Designing an antibody Fv against an inhibitor I66 domain protein

The surface covered in this design is made mostly of loops, with a small contribution from strands, and it mixes hydrophobic, acidic and basic side chains. It belongs to an inhibitor I66 domain containing protein from Pleosporineae. All structures and binding effects here are model predictions, so experiments might show something different.

The target sequence, which may be one domain of the protein: MSENMDSLPKPFTIEIDGNPISKIDAVPEGREQAKIGSEPAVFELKNGRLQCDGHILARAMLEDRSLLPKRVYWYPAGTTEQTQDVTASKHGEEYRLHFSNCPLTAKEEGVFAEMLDRDDHSKVVLKMQ

The starting Fv: VH: QVQLQESGPGLVKPSQTLSLTCSFSGFSLSTLYVEVGWIRQPSGKGLEWLAHIHSYIPNLYNPSLKSRLTISKDTSKNQVSLKITSVTAADTAVYFCARRDLDELTIDSWGQGTLVTVSS VL: DIQMTQSTSSLSASVGDRVTITCRASQSILTAVNWYQQKPGKAVKLLIYWASNLHSGVPSRFSGSGSGTDYTLTISSLQQEDFATYFCQQAYGDSLTFGQGTKLEIK

Predicted structure:
């Protein structure tokens, strides 16, 4: 297993337990929580920024201090100080994403970063394009 | 519709304990991404945060007042209470109950406030 | 604790004026600043969060800006209903602290 990477060579879609993270047409003022859905977003990871059509997918830089799952948000293009970077690692032939050392999960269609070390983590699959 | 309403004694004598109750509707403390707390405002002065309570996070208190503050909850009644011990005239203020949104870290709903006067 | 300073306690202005209210933090707070409006007899209202984001239902004449330690709230064309007291608040640290408030009065 290699060190964490801040970039991946090809675009990809992200599935959580078989359901893709859906694309978003426009990010409202501020941010909007990402959701799973039927129209897959196509992402690029470059320099720690996970992007689809310029919109950034990230955890907030400022979060509550609990171990509650942290919502993963879409941010408008150009957002800088309000987002945490995303990294990836290679595990065999597959890539895994790390949202500040946390894997993704989905709850009631919302995308979250899981804060707990669970035995039954969601299966997250990157489908390279 | 989120609403919060404060209830307090109006008048408290020095050295006694001030007790406040917040009753709220339109959400529950079982909602994971909210807190309920207390902010006060002495007449003609600014806002001073006192405490917040959450279902699963330890209570958070203003460090300068922590030794005198106790926040508690009754989830089934949608109520949060605050006690301030050993009150003085400096504790005379309007006391607000408020909801904090943990996703945006904002105080997004406030009660109307209740005046408490500390006087002999 | 992170101190928030609103150096102007009171400001007089006329309807139609552009008004700017400033707030300074004692350390860099990474745009974690919220702005609130207080009117007598009314509940306090959230206006702006994260320095520049307009809360739902707030008129577009309100805007916020800033970074690091220096933040501003701007009302582009003052309306009669905008006469109130305005508070900044930092959301960066564990403790919540407010500026002293700036009372906006009709000239």
């Amino acid at each position: 297993m290699s060190e964490n990477m801040d970039s991946l060579p090809k675009p990809f879609t992200i599935e959580i337990d078989g359901n893709p993270i859906s694309k978003i047409d426009a990010v409202p003022e501020g941010r909007e929580q990402a959701k799973i859905g039927s129209e897959p977003a196509v992402f690029e990871l470059k320099n720690g920024r996970l992007q689809c059509d310029g919109h950034i997918l990230a955890r907030a830089m400022l979060e509550d201090r609990s171990l509650l799952p942290k919502r993963v948000y879409w941010y408008p293009a150009g957002t800088t100080e309000q987002t945490q970077d995303v990294t990836a690692s290679k595990h065999g032939e597959e890539y895994r994403l790390h949202f500040s050392n946390c894997p993704l999960t989905a709850k009631e269609e919302g995308v979250f970063a899981e804060m707990l070390d669970r035995d039954d983590h969601s299966k997250v699959v990157l489908k390279m394009q | 519709q989120v609403q919060l309403q404060e209830s307090g004694p109006g008048l408290v004598k020095p050295s006694q304990t001030l007790s406040l109750t917040c009753s709220f509707s339109g959400f529950s403390l079982s909602t994971l991404y909210v807190e309920v707390g207390w902010i006060r405002q002495p007449s003609g002065k600014g806002l001073e945060w006192l405490a917040h309570i959450h279902s699963y996070i330890p209570n958070l208190y203003n460090p300068s007042l922590k030794s005198r503050l106790t926040i508690s909850k009754d989830t089934s009644k949608n109520q949060v209470s605050l006690k301030i011990t050993s009150v003085t005239a400096a504790d005379t203020a309007v006391y607000f109950c408020a909801r904090r949104d943990l996703d945006e870290l904002t105080i997004d709903s406030w009660g109307q406030g209740t005046l408490v006067t500390v006087s002999s | 604790d992170i101190q928030m300073t609103q150096s102007t306690s009171s400001l007089s202005a006329s309807v139609g004026d552009r008004v700017t209210i400033t707030c300074r933090a004692s350390q860099s707070i990474l745009t974690a600043v919220n702005w609130y409006q207080q009117k007598p007899g009314k509940a306090v209202k959230l206006l702006i969060y994260w320095a520049s984001n307009l809360h739902s239902g707030v008129p577009s004449r309100f805007s916020g800006s800033g970074s690091g330690t220096d933040y501003t709230l701007t009302i582009s064309s003052l309306q009669q209903e905008d006469f109130a007291t305005y508070f900044c608040q930092q959301a960066y640290g564990d403790s919540l602290t407010f500026g002293q408030g700036t009372k906006l009065e009709i000239k």

Residues are numbered sequentially along each chain, without an antibody numbering scheme. Each variant is made from the parent sequence, meaning the best design so far.

1. Would ordering heavy-chain L32K give a better predicted binder than the starting Fv? No, a worse one. The mutation replaces a hydrophobic leucine in CDR-H1 with a flexible, positively charged lysine. Neither version can be placed reliably on the target, so no particular contact accounts for the loss. The starting Fv remains the parent sequence.

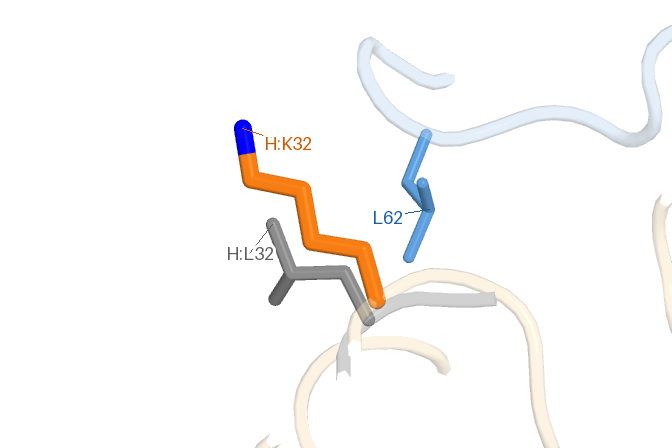
Heavy-chain L32K near target L62, with the old side chain in gray, the new one in orange and the target in blue. Each close-up shows one of several predicted models, with close polar atoms joined by dashes; only those that persist from model to model count as bonds in the text.

2. Is the heavy-chain Y33I variant predicted to bind worse than the parent sequence? Yes, it is worse. Isoleucine keeps this CDR-H1 position hydrophobic but gives up the aromatic ring and its hydroxyl. Either could matter, though the binding geometry is too uncertain to tell. The tyrosine stays.

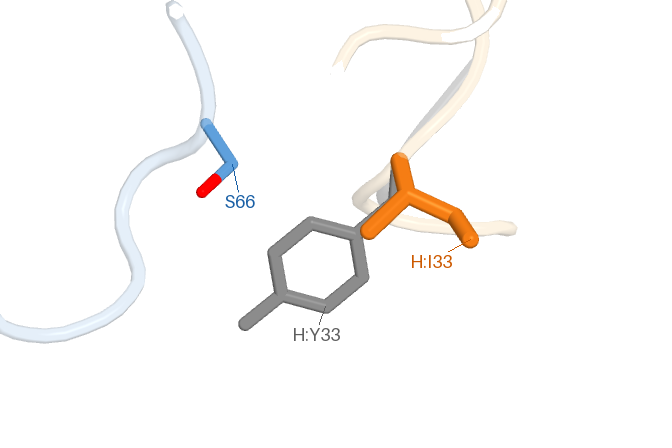
Heavy-chain Y33I, shown with target S66.

3. Which direction does the predicted affinity move with heavy-chain D103W? Downward. A small acidic residue in CDR-H3 becomes a bulky aromatic one. Lost charge or crowding may be responsible, but neither complex is modelled well enough to distinguish them. The aspartate is retained.

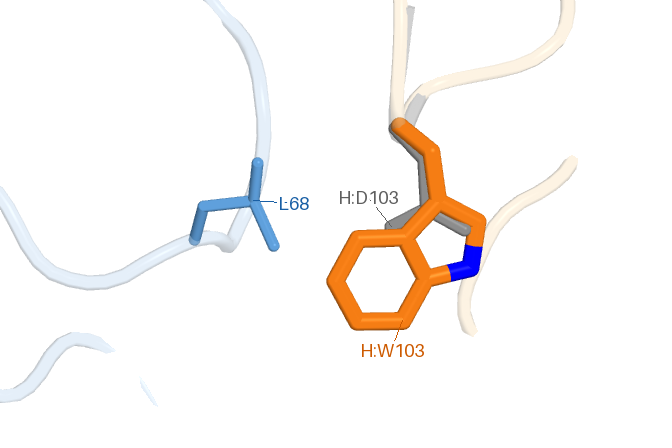
Heavy-chain D103W, shown with target L68.

4. Which direction does computed binding move with heavy-chain L32F, I57Y and E104D plus light-chain W50V? Downward. CDR-H1 and CDR-H2 gain aromatic rings, a CDR-H3 acid shortens, and CDR-L2 loses its tryptophan. With simultaneous changes and no dependable picture of the interface, no single mutation can be blamed. All four are dropped.

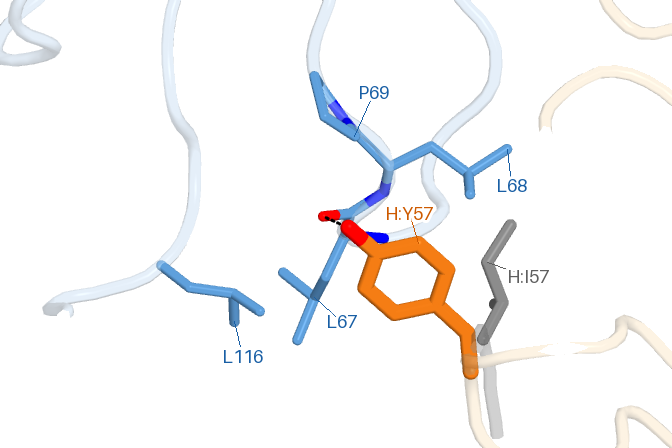
Heavy-chain I57Y with target L67, L68, P69 and L116.

5. Would light-chain L54D be expected to give a better binder than the parent sequence? No, a worse binder. Leucine at this CDR-L2 position often tucks against its own domain, so a charge might unsettle the loop. That is only an inference, since the Fv still has no clear placement on the target. The leucine stays.

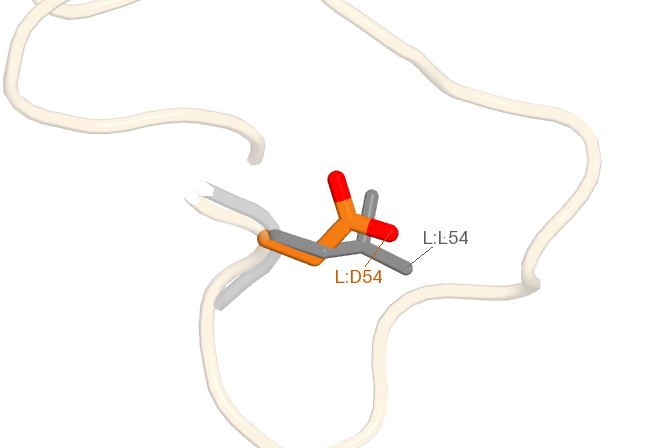
Light-chain L54D, with no target residue near enough to draw.

6. Is the heavy-chain T106P variant worse at binding in the model? Yes, it is worse. Proline removes a backbone hydrogen-bond donor and restricts the shapes CDR-H3 can take. This may disfavor a useful conformation, although there are no trustworthy contacts to test the idea against. Threonine is kept.

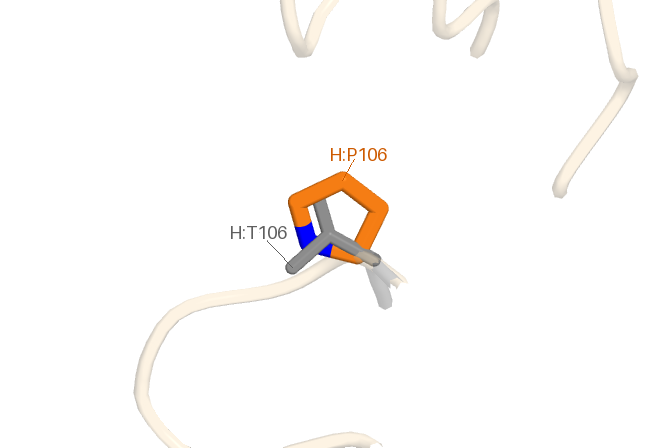
Heavy-chain T106P, with no target residue within drawing range.

7. Which way does the expected affinity move with heavy-chain I57N plus light-chain A32V, N53S and D94W? Downward. CDR-H2 becomes more polar, CDR-L1 gains bulk, a CDR-L2 side chain shrinks, and CDR-L3 trades an acid for an aromatic. The interface is unresolved before and after, and the effects cannot be separated. None is carried forward.

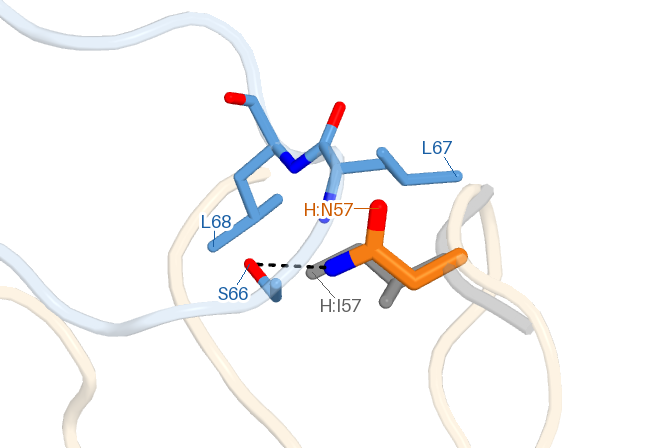
Heavy-chain I57N with target S66, L67 and L68.

8. Which direction does predicted binding move with light-chain A91L? Downward. Leucine needs more room than alanine and may crowd the loops around this CDR-L3 position, but the uncertain complex offers no direct explanation. Alanine remains.

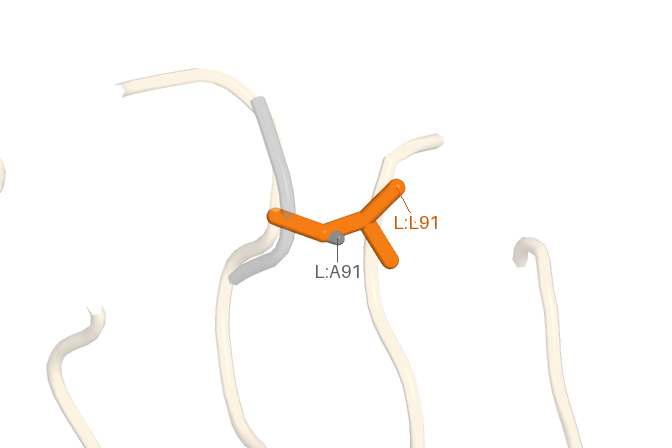
Light-chain A91L, with no target residue close enough to show.

9. Would ordering heavy-chain Y33Q give a better predicted binder? No, a worse one, and the parent sequence is unchanged. Again, neither complex is reliably defined. Since polar glutamine and hydrophobic isoleucine both fall short here in CDR-H1, tyrosine may offer a combination of ring shape and hydrogen bonding that neither reproduces.

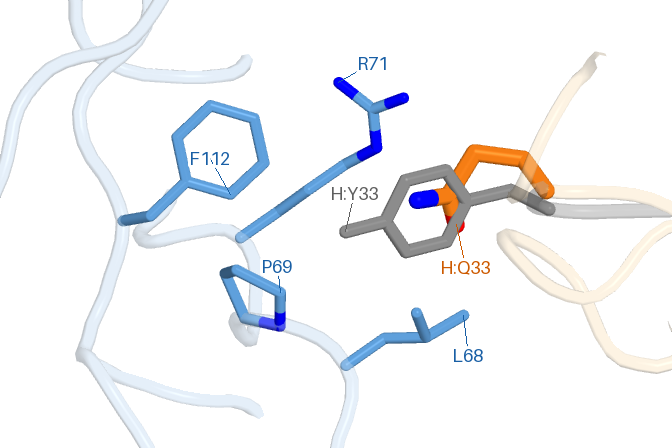
Heavy-chain Y33Q with target L68, P69, R71 and F112.

10. Is the light-chain Y92F variant predicted to bind worse than the parent sequence? No, it is better. Where the parent sequence has no settled placement, the variant has a defined one: F92 in CDR-L3 rests against target L62, and its backbone hydrogen-bonds to target R65. The mutation removes only a hydroxyl, so a plain nonpolar ring may suit the leucine's surroundings better. Y92F joins the parent sequence.

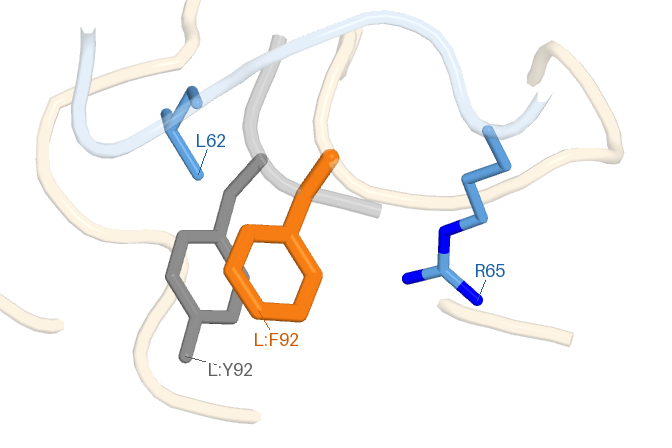
Light-chain Y92F with target L62 and R65.

11. Which direction does the computed affinity move with light-chain G93D? Upward. The CDR-L3 glycine only grazes target R65, and the aspartate makes no consistent target contact in this variant. Neighboring light-chain D94 also loses its salt bridge to R65. The contacts do not explain the gain, though replacing glycine may reduce the loop's flexibility. G93D is carried forward.

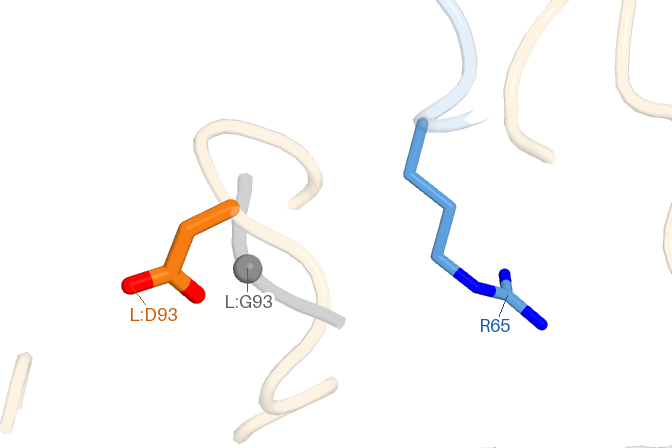
Light-chain G93D, shown with target R65.

12. Which direction does modelled binding move with heavy-chain E35K? Upward, by a large margin. The CDR-H1 glutamate forms a salt bridge with target R65, whereas the lysine has no lasting target contact, so direct interactions do not account for the result. One possibility is that a less negative Fv better suits a target loop carrying E63 and D64. E35K enters the parent sequence.

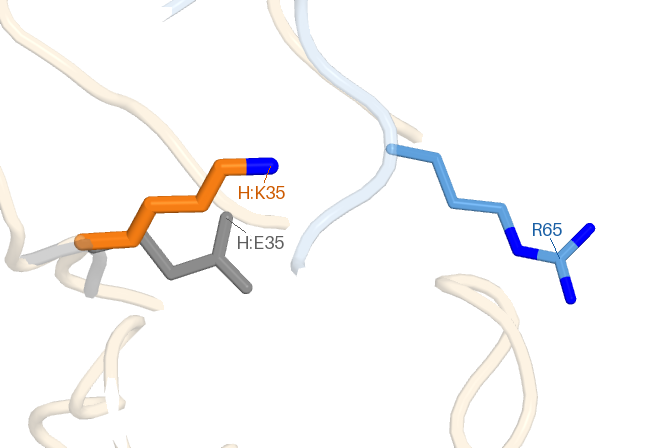
Heavy-chain E35K, shown with target R65.

13. Would heavy-chain R100Y and E104F plus light-chain N53R and S95A give a better predicted binder? Yes, a better binder. In CDR-L2, the long, positive R53 forms a salt bridge with target E81, where asparagine makes no stable contact. In CDR-H3, E104F gives up a salt bridge to target R31 and finds no replacement. Heavy-chain position 100 and light-chain position 95 have no regular target partner before or after. The new salt bridge plausibly helps, but its contribution is not isolated. All four mutations are kept.

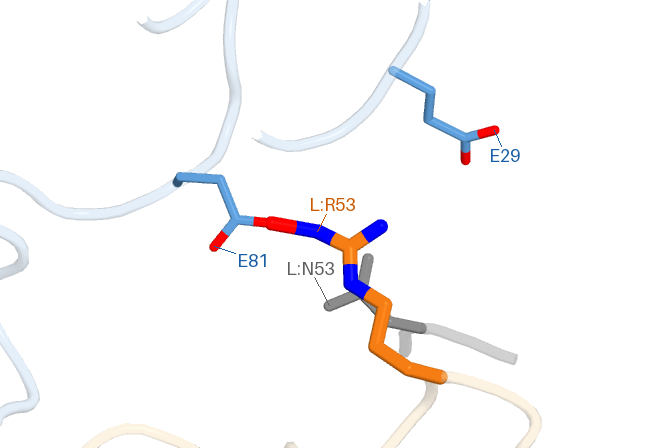
Light-chain N53R with target E29 and E81.

14. Is the variant with heavy-chain I107Y and light-chain L30G, A51S and H55L expected to bind worse than the parent sequence? No, it is about equivalent. Glycine in CDR-L1 loses the leucine's faint contact with target M61 and Q82, while light-chain W50 gains packing against target E81. The other mutated positions, in CDR-H3 and CDR-L2, have no sustained target contact in either form. The changes may be individually minor or may cancel, and the parent sequence stays.

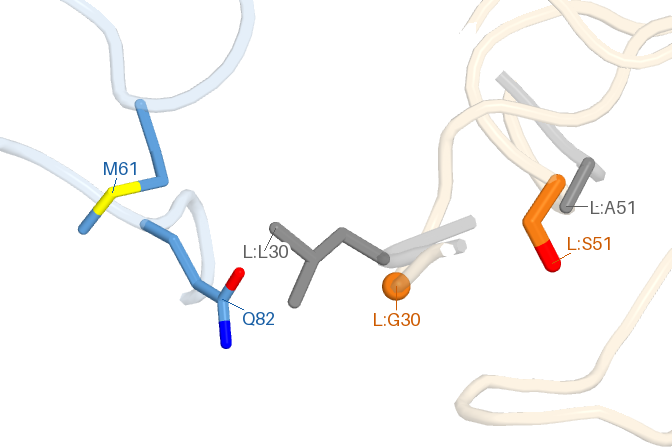
Light-chain L30G and A51S with target M61 and Q82.

15. Which direction does the predicted affinity move with light-chain A32M? Sharply downward. Both side chains at this CDR-L1 position touch target L62, but the surrounding interface shifts. Packing is lost between heavy-chain L105 and target L62, heavy-chain I57 and target S66, and light-chain W50 and target R31. Meanwhile, heavy-chain L32 meets target F112, heavy-chain Y56 meets target P69, and heavy-chain Y33 hydrogen-bonds to the backbone of target R71. The longer methionine probably pushes the partners into a poorer fit that these gains cannot offset. Alanine is retained.

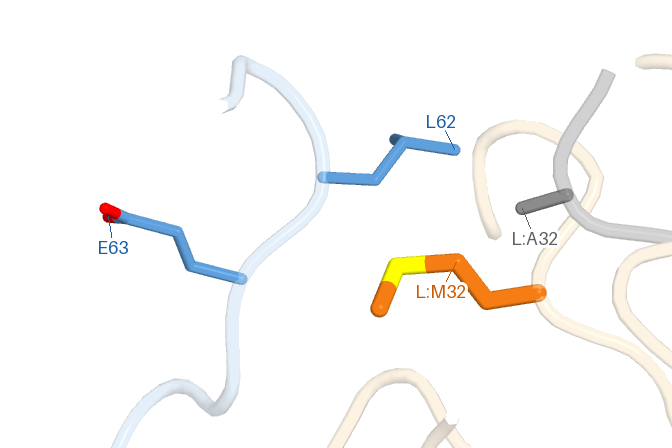
Light-chain A32M with target L62 and E63.

The best design is variant 13, which carries heavy-chain E35K, R100Y and E104F and light-chain N53R, Y92F, G93D and S95A. It is predicted to bind far better than the starting Fv, and its interface is modelled with confidence.

Its sequence: VH: QVQLQESGPGLVKPSQTLSLTCSFSGFSLSTLYVKVGWIRQPSGKGLEWLAHIHSYIPNLYNPSLKSRLTISKDTSKNQVSLKITSVTAADTAVYFCARYDLDFLTIDSWGQGTLVTVSS VL: DIQMTQSTSSLSASVGDRVTITCRASQSILTAVNWYQQKPGKAVKLLIYWASRLHSGVPSRFSGSGSGTDYTLTISSLQQEDFATYFCQQAFDDALTFGQGTKLEIK

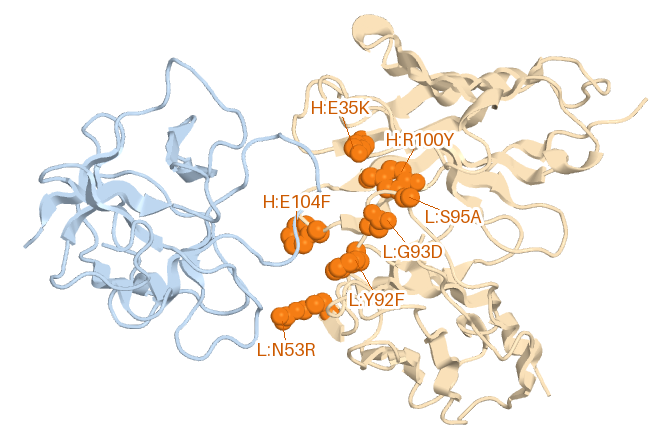
The whole final complex, with the target in pale blue, the binder in pale orange and side chains that differ from the start as orange spheres.

The predictions favor hydrophobic cover for target L62 and L68. Around L62 sit light-chain A32 and heavy-chain L105, which also lies against target E63 and D64. Around L68 sit heavy-chain L32, Y33, H54 and I57. Heavy-chain Y33 also contacts target R71 and F112 and hydrogen-bonds to the backbone of target P69, which may explain the preference for tyrosine. Phenylalanine is favored over tyrosine at light-chain 92, although only its backbone hydrogen bond to target R65 persists in the final model.

Complementary charges complete the modelled interface: heavy-chain D103 pairs with target R71, light-chain R53 with target E81, and light-chain D93 with target R65, a bridge absent when that aspartate first appears. A salt bridge is not always worth keeping, however, since lysine is strongly favored over the bridging glutamate at heavy-chain 35.

The predictions argue most strongly against a long side chain such as methionine at light-chain 32. They also disfavor lysine at heavy-chain 32, isoleucine or glutamine at heavy-chain 33, tryptophan at heavy-chain 103, proline at heavy-chain 106, aspartate at light-chain 54 and leucine at light-chain 91.